# A nanobody against Beta-Ig-H3/fasciclin

The target is Beta-Ig-H3/fasciclin from Nitzschia inconspicua: MRFFNTVASSFFVATIFLVSSLPAYAQSVFDVISNDPQLTILRTYLATTPGLTNRLRSSTDITIFAPTNQAFANVANVDLSRGQIAQILRYHFVPSGEFLASDISDGLQLRSAFQSERLNFQVNSTGVFVNNFSQVVQPNMMASNGVIHKIGNTPALPRTILAALNR

The starting nanobody, numbered sequentially along its chain like the target, is: QVQLVESGGGLVQAGGSLRLSCAASGFTGEVWRMEWYRQAPGKEREGVALLFPNGHGTRYADSVKGRFTISRDNAKNTVYLQMNSLKPEDTAVYYCNVREKFRGGKTRDYWGQGTQVTVSA

Predicted structure:
Amino acid sequence: MRFFNTVASSFFVATIFLVSSLPAYAQSVFDVISNDPQLTILRTYLATTPGLTNRLRSSTDITIFAPTNQAFANVANVDLSRGQIAQILRYHFVPSGEFLASDISDGLQLRSAFQSERLNFQVNSTGVFVNNFSQVVQPNMMASNGVIHKIGNTPALPRTILAALNR
Amino acid sequence: QVQLVESGGGLVQAGGSLRLSCAASGFTGEVWRMEWYRQAPGKEREGVALLFPNGHGTRYADSVKGRFTISRDNAKNTVYLQMNSLKPEDTAVYYCNVREKFRGGKTRDYWGQGTQVTVSA
Repeated sequence: MRFFNTVASSFFVATIFLVSSLPAYAQSVFDVISNDPQLTILRTYLATTPGLTNRLRSSTDITIFAPTNQAFANVANVDLSRGQIAQILRYHFVPSGEFLASDISDGLQLRSAFQSERLNFQVNSTGVFVNNFSQVVQPNMMASNGVIHKIGNTPALPRTILAALNR
Repeated sequence: QVQLVESGGGLVQAGGSLRLSCAASGFTGEVWRMEWYRQAPGKEREGVALLFPNGHGTRYADSVKGRFTISRDNAKNTVYLQMNSLKPEDTAVYYCNVREKFRGGKTRDYWGQGTQVTVSA
């Protein structure tokens, strides 16, 4: 099933439109994501992942590596199930603390919310990478309860998804 | 032991100005987020202004945007709230909140005792 072909975003666009003037103060990680035009596919997926959405709204000391619309477009030819999408979203969520890009050293490993599977970081003169491939393109988006880093070229994929794709 | 000492509250006529201060000391971690909240009698406490660390910006409640400015003195570890064009609806107890960040990414909140601001018509 192709994710991008059947998303009736009119419902979510209308919802976002109705909440277009969110309170400027206390914006949670979820609120920052919901208001970002480069993260609309992520927002759509989160609308159907309420457990993770609740954590992004209310948990403290969190970091998320948010795949952009382009990152999702780069895997659009893969028919990901809803369960696989949920795994990918949880894999991008680090519940253990707030990590700025400057807190991420070369070789760092952080446990994700997907079965505590580790994200492995590489840091060089070109930038910050997750699992050697996924590049942070906009670091350090601050929220009231955490930090967001945008991933621009491809989502990081947990091992079960990589095995399914022959990667 | 973290200490937050607030000052600068008082009585002022509408249209006037006040500057609140919150002197923060005793942190062993990084001073991470600095905030001002307020609570009027019979109302829920609401956020007023937020200062992110390291030049990552500020946020303001819509009701105070353009009139209030949050800032800090890096040398003194003190956060300020400059309150201009004050209105009677700004009357409240104002609270300083400072968030400390430790190695490993965890944070901890500290609250001041509050300082009263009263704006007369």

All structures and binding outcomes here are computed predictions, and none has been measured.

## CDR3 and the target loop around Glu98

The starting nanobody is the first working design. When Arg99→Tyr is introduced into its CDR3, predicted binding declines sharply. Arg99 only grazes target Glu98 and Ser144, yet the tyrosine variant has no reliable placement on the target. So light a contact does not explain the loss, though the arginine may supply useful charge near Glu98 or support the loop's shape.

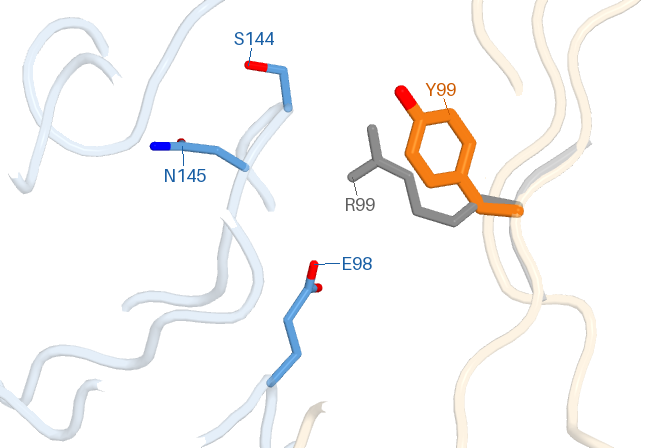
Arg99→Tyr near target Glu98, Ser144 and Asn145, with the old side chain gray, the new one orange and target residues blue. Throughout, dashed lines are the polar contacts of just the one model drawn; some don't hold up in repeat predictions, and the text doesn't count them.

The variant with Lys101→Arg and Lys106→Glu, both in CDR3, behaves in the prediction as a severely compromised binder. Lys101 normally forms a salt bridge with target Asp103 and a hydrogen bond to the backbone of target Glu98, while Lys106 rests against target Ser96. The variant finds no dependable pose. Reversing a charge near an acidic surface is a plausible cause, but this trial cannot separate the two changes.

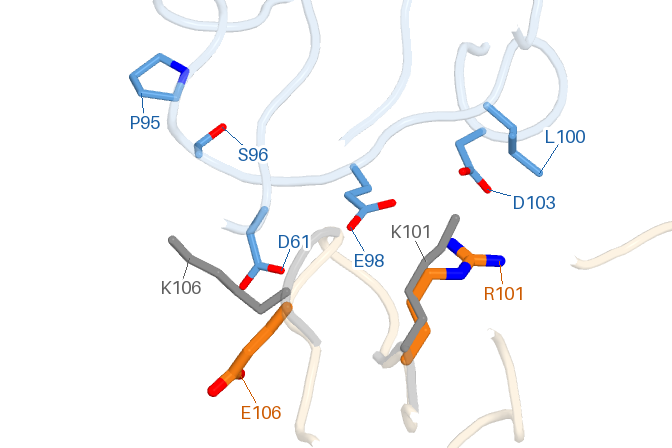
Lys101→Arg and Lys106→Glu near target Asp61, Ser96, Glu98 and Asp103.

For Lys106→Leu alone, the computed verdict is a large loss. The lysine's contact with target Ser96 gives way to a complex that cannot be placed with confidence. Since a neutral replacement is this costly, the position probably benefits from lysine's positive charge or flexible reach, with target Asp61 nearby.

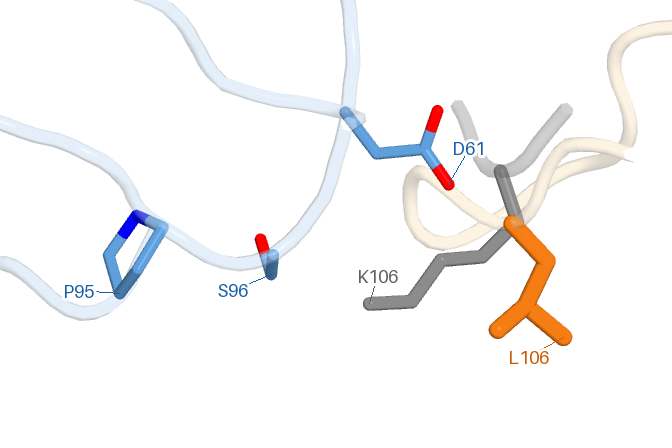
Lys106→Leu near target Asp61, Pro95 and Ser96.

## CDR2 and its surroundings

Leu51→Ile in CDR2, paired with Arg103→Lys in CDR3, is predicted to reduce affinity. Neither position touches the target steadily, before or after. Elsewhere, binder Arg33 gains contact and a backbone hydrogen bond with target Ser144 but loses its salt bridge to Glu98. Binder Pro53 also leaves target Met142, and Lys106 leaves Ser96. These conservative changes seem to act indirectly, perhaps through loop shape.

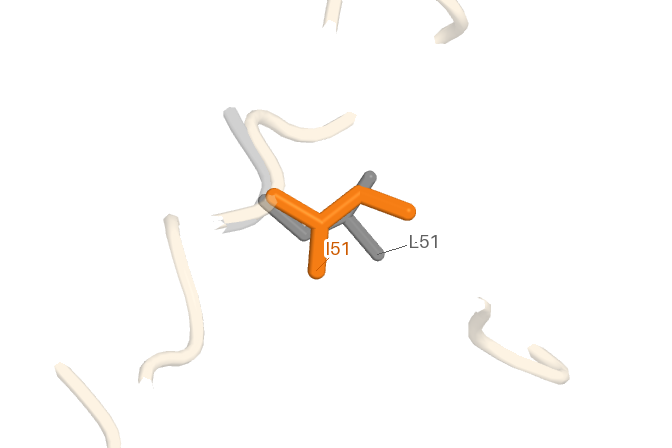
Leu51→Ile, with no target residue close enough to be drawn.

With Asn54→Leu in CDR2 and Asp109→Ser in CDR3, predicted affinity improves over the working design. Position 54 brushes target Leu100 with either side chain, and position 109 makes no lasting contact. Binder Arg33 gains a hydrogen bond to the backbone of target Ser144, while His56 loses touch with target Asn140. Leucine may be a better neighbor for nonpolar Leu100, and removing an aspartate may ease the approach to an acidic surface. Neither change can be credited alone, and both enter the working design.

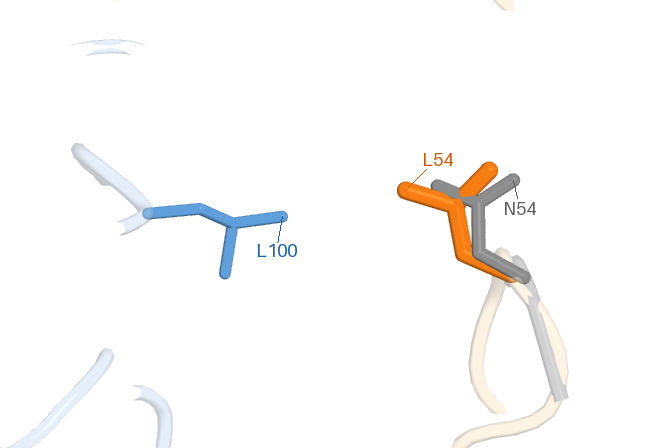
Asn54→Leu beside target Leu100.

The prediction for Leu54→Ser places it far below the new working design. Serine has no steady contact with target Leu100. Binder Phe52 also parts from target Ala143, Pro53 from Met142, and Lys106 from Asp61. New contacts from Trp32 to target Glu98 and from Lys106 to the Ser96 backbone do not compensate. Leucine may help seat the whole CDR2 loop, despite its light touch.

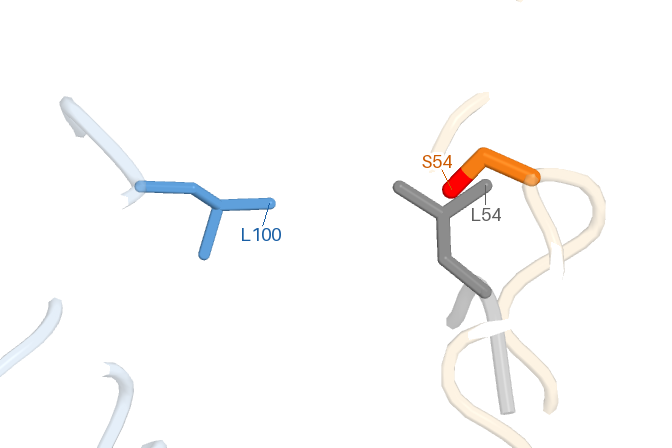
Leu54→Ser beside target Leu100.

## The CDR3 contact surface and nearby framework

When Gly47→Arg in the framework and Gly104→Arg in CDR3 are introduced, predicted binding falls steeply. Gly47 lies at the edge of target Tyr25, and Gly104 skims target Ser96, Gly97 and Phe99. With both arginines, no convincing pose emerges. Either site may be unable to accommodate a long, charged side chain.

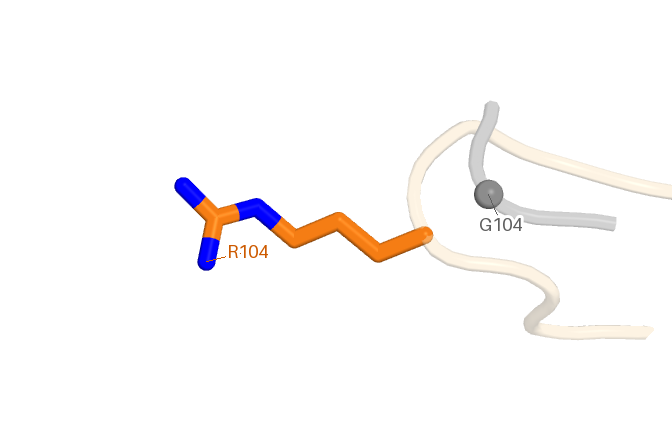
Gly104→Arg, with no target residue close enough to be drawn.

The variant carrying Gly104→Val and Thr107→Arg in CDR3 is modelled as a much poorer binder. Val104 makes contact with target Phe99 and Asp103. Arg107 still lies against target Asp61 and bonds to the Glu98 backbone, but the hydrogen bonds that Thr107 makes to Asp61 through both backbone and side chain are gone.

Binder Arg99 picks up a salt bridge to Asp61, and other contacts are exchanged: Lys101, for example, loses its bond to the Glu98 backbone. The loss of threonine's close fit is a reasonable suspect, although the valine's share is unknown.

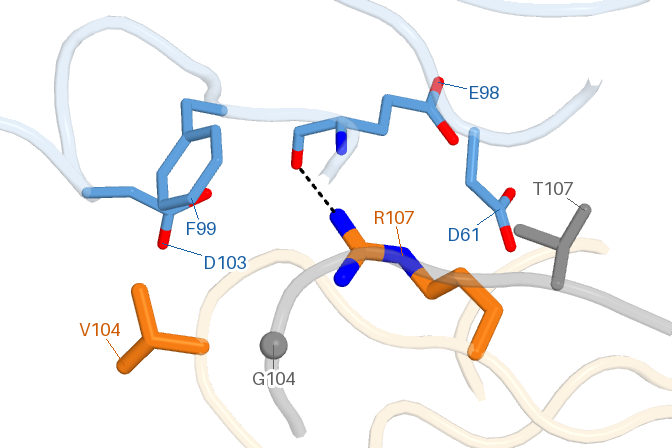
Thr107→Arg and Gly104→Val near target Asp61, Glu98, Phe99 and Asp103.

For Lys101→Arg by itself, the computed verdict is a loss. Arginine keeps both the salt bridge to target Asp103 and the hydrogen bond to the Glu98 backbone, so the contacts do not explain the decline. The binder retains Lys101.

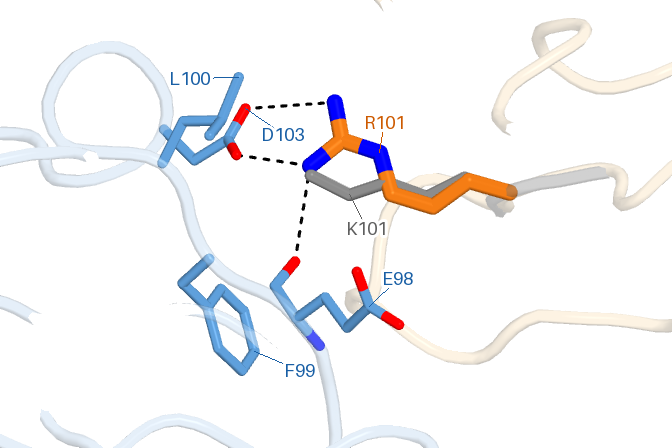
Lys101→Arg near target Glu98, Phe99, Leu100 and Asp103.

## Around target Tyr25 and Asp61

Leu50→Tyr with Phe52→Leu, both in CDR2, is predicted to reduce affinity greatly. In the working design, Leu50 sits against target Tyr25, while Phe52 covers target Met142 and Ala143. In the variant the pose shifts, bringing Tyr50 to target Ser144 and Leu52 to Tyr25. CDR3 loses the backbone bond from Gly105 to target Glu98, along with the contacts of Lys106 with Asp61 and Ser96. The original arrangement of side-chain sizes appears to keep both loops in register.

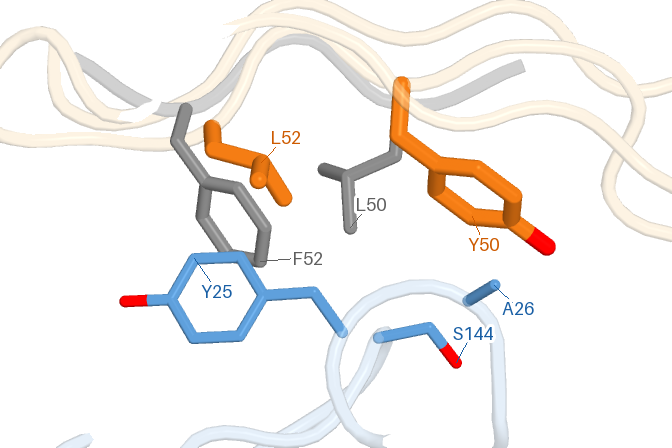
Phe52→Leu and Leu50→Tyr near target Tyr25, Ala26 and Ser144.

With Lys106→Glu and Thr107→Leu in CDR3, predicted affinity is greatly diminished. Both original residues meet target Asp61, and Lys106 also touches Ser96. The variant has no trustworthy pose. Glutamate would be expected to repel Asp61, and leucine lacks threonine's hydrogen-bonding hydroxyl, so either change could be responsible.

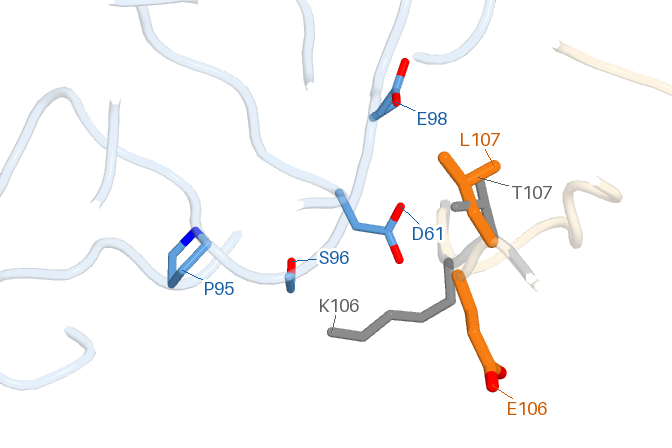
Thr107→Leu and Lys106→Glu near target Asp61, Pro95, Ser96 and Glu98.

Modelling places the framework change Val48→Met above the working design. Both side chains make only glancing contact with target Tyr25, and the interface shows no new interaction to account for the gain. Methionine may improve the framework packing beneath CDR2. Met48 joins the working design.

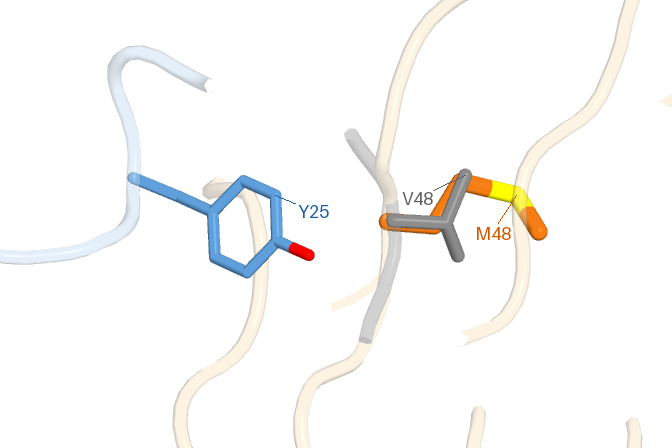
Val48→Met near target Tyr25.

When the neighboring framework change Ala49→Val is introduced, predicted binding holds about steady. The backbone hydrogen bond from position 49 to target Tyr25 fades to a light touch, and binder Arg33 lets go of target Ser144. Meanwhile, Trp32 settles against target Glu98 and His56 against Asn140. These exchanges seem to balance, and Ala49 stays.

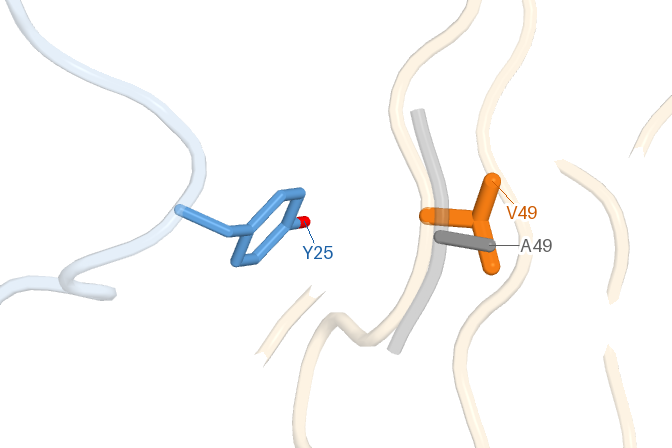
Ala49→Val near target Tyr25.

## Beside target Phe99 and Leu100

The variant with Leu54→Trp in CDR2 and Gly105→Ser in CDR3 is predicted to be a far weaker binder. Despite its size, Trp54 has no steady target contact where leucine grazes Leu100. Ser105 preserves the backbone hydrogen bond to target Glu98 and adds contact with Phe99. Binder Trp32 gains contact with Glu98, but Arg33 no longer rests against target Ser144, nor Pro53 against Met142. That last loss also accompanies Ser54, which suggests a disturbed CDR2 without clearing Ser105.

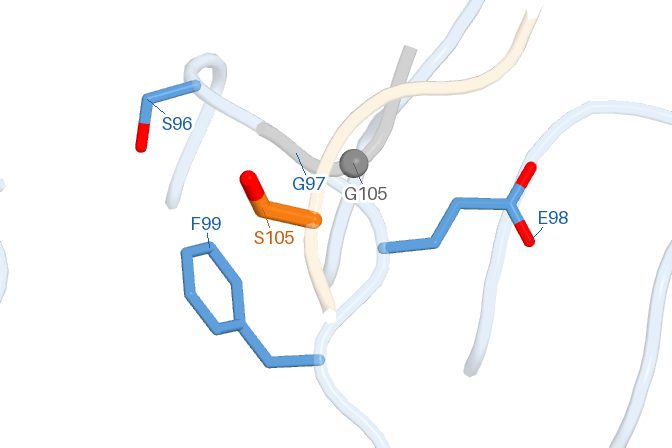
Gly105→Ser near target Ser96, Gly97, Glu98 and Phe99.

For Lys101→Arg together with Gly104→Phe in CDR3, the computed verdict is a gain. Where glycine only skims target Ser96 and Phe99, Phe104 lies against Phe99, Asp103 and Leu108. Arg101 keeps the salt bridge to Asp103 but gives up the bond to the Glu98 backbone. Binder Leu54 now rests firmly against target Leu100 and His56 regains Asn140, while Trp32 loses contact with Met142 and Arg33 sits less closely against Ser144.

Because Arg101 alone lowers predicted binding in an earlier working design, the aromatic ring meeting a nonpolar patch is the likelier source of the gain. Phe104 is not tested alone, however, and both changes are carried forward.

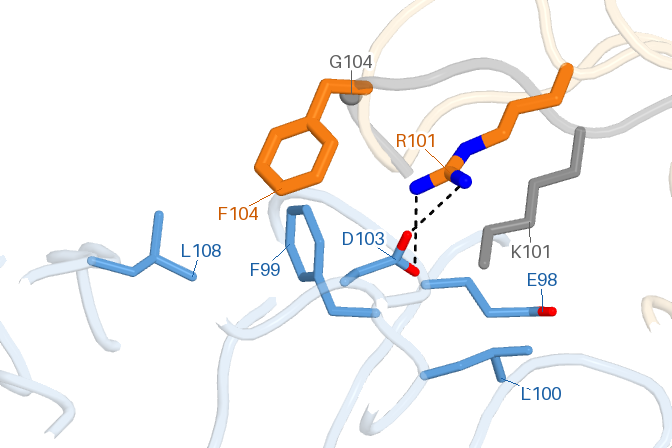
Lys101→Arg and Gly104→Phe near target Glu98, Phe99, Leu100, Asp103 and Leu108.

## The interface as a whole

The best design carries Val48→Met, Asn54→Leu, Lys101→Arg, Gly104→Phe and Asp109→Ser. It is predicted to bind far better than the starting nanobody, with a confidently modelled interface. Its sequence is: QVQLVESGGGLVQAGGSLRLSCAASGFTGEVWRMEWYRQAPGKEREGMALLFPLGHGTRYADSVKGRFTISRDNAKNTVYLQMNSLKPEDTAVYYCNVRERFRFGKTRSYWGQGTQVTVSA

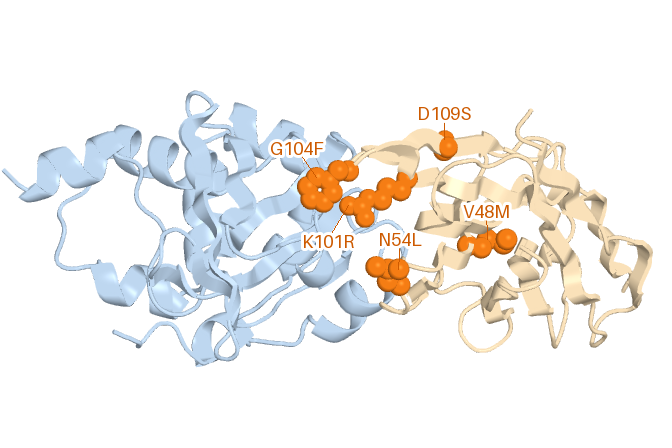
The final complex, with the target pale blue, the binder pale orange and side chains that differ from the start shown as orange spheres.

The predictions favor a binder that meets the target's acidic residues with positive charge and well-placed hydrogen bonds. Target Glu98 is held by binder Trp32, Arg33 and the Gly105 backbone, with Arg33 also bonding to the target backbone at Ala143, Ser144 and Gly146. Target Asp103 pairs with a basic residue at binder position 101: lysine is preferred beside Gly104, while arginine serves alongside Phe104. Target Asp61 appears to suit the small, hydroxyl-bearing Thr107, with Lys106 next to it against Ser96.

The nonpolar patches favor side chains of matching size. Binder Phe104 reaches target Phe99 and Leu108, Leu54 and Trp32 meet Leu100, and Phe52, Pro53 and His56 cover Met142. Target Tyr25 lies against binder Leu50 and Arg59 and forms hydrogen bonds with Glu35 and the Ala49 backbone. Methionine is favored over valine at framework position 48.

The predictions argue against tyrosine at binder position 99, replacing Lys106, and shrinking Leu54 to serine. Paired trials also counsel caution over replacing Thr107, resizing Leu50 and Phe52, placing arginines at 47 and 104, or combining Trp54 with Ser105. Added contacts alone are a poor guide here, and the favored designs keep CDR2 seated on target Met142 and CDR3 along target Asp61 and Glu98.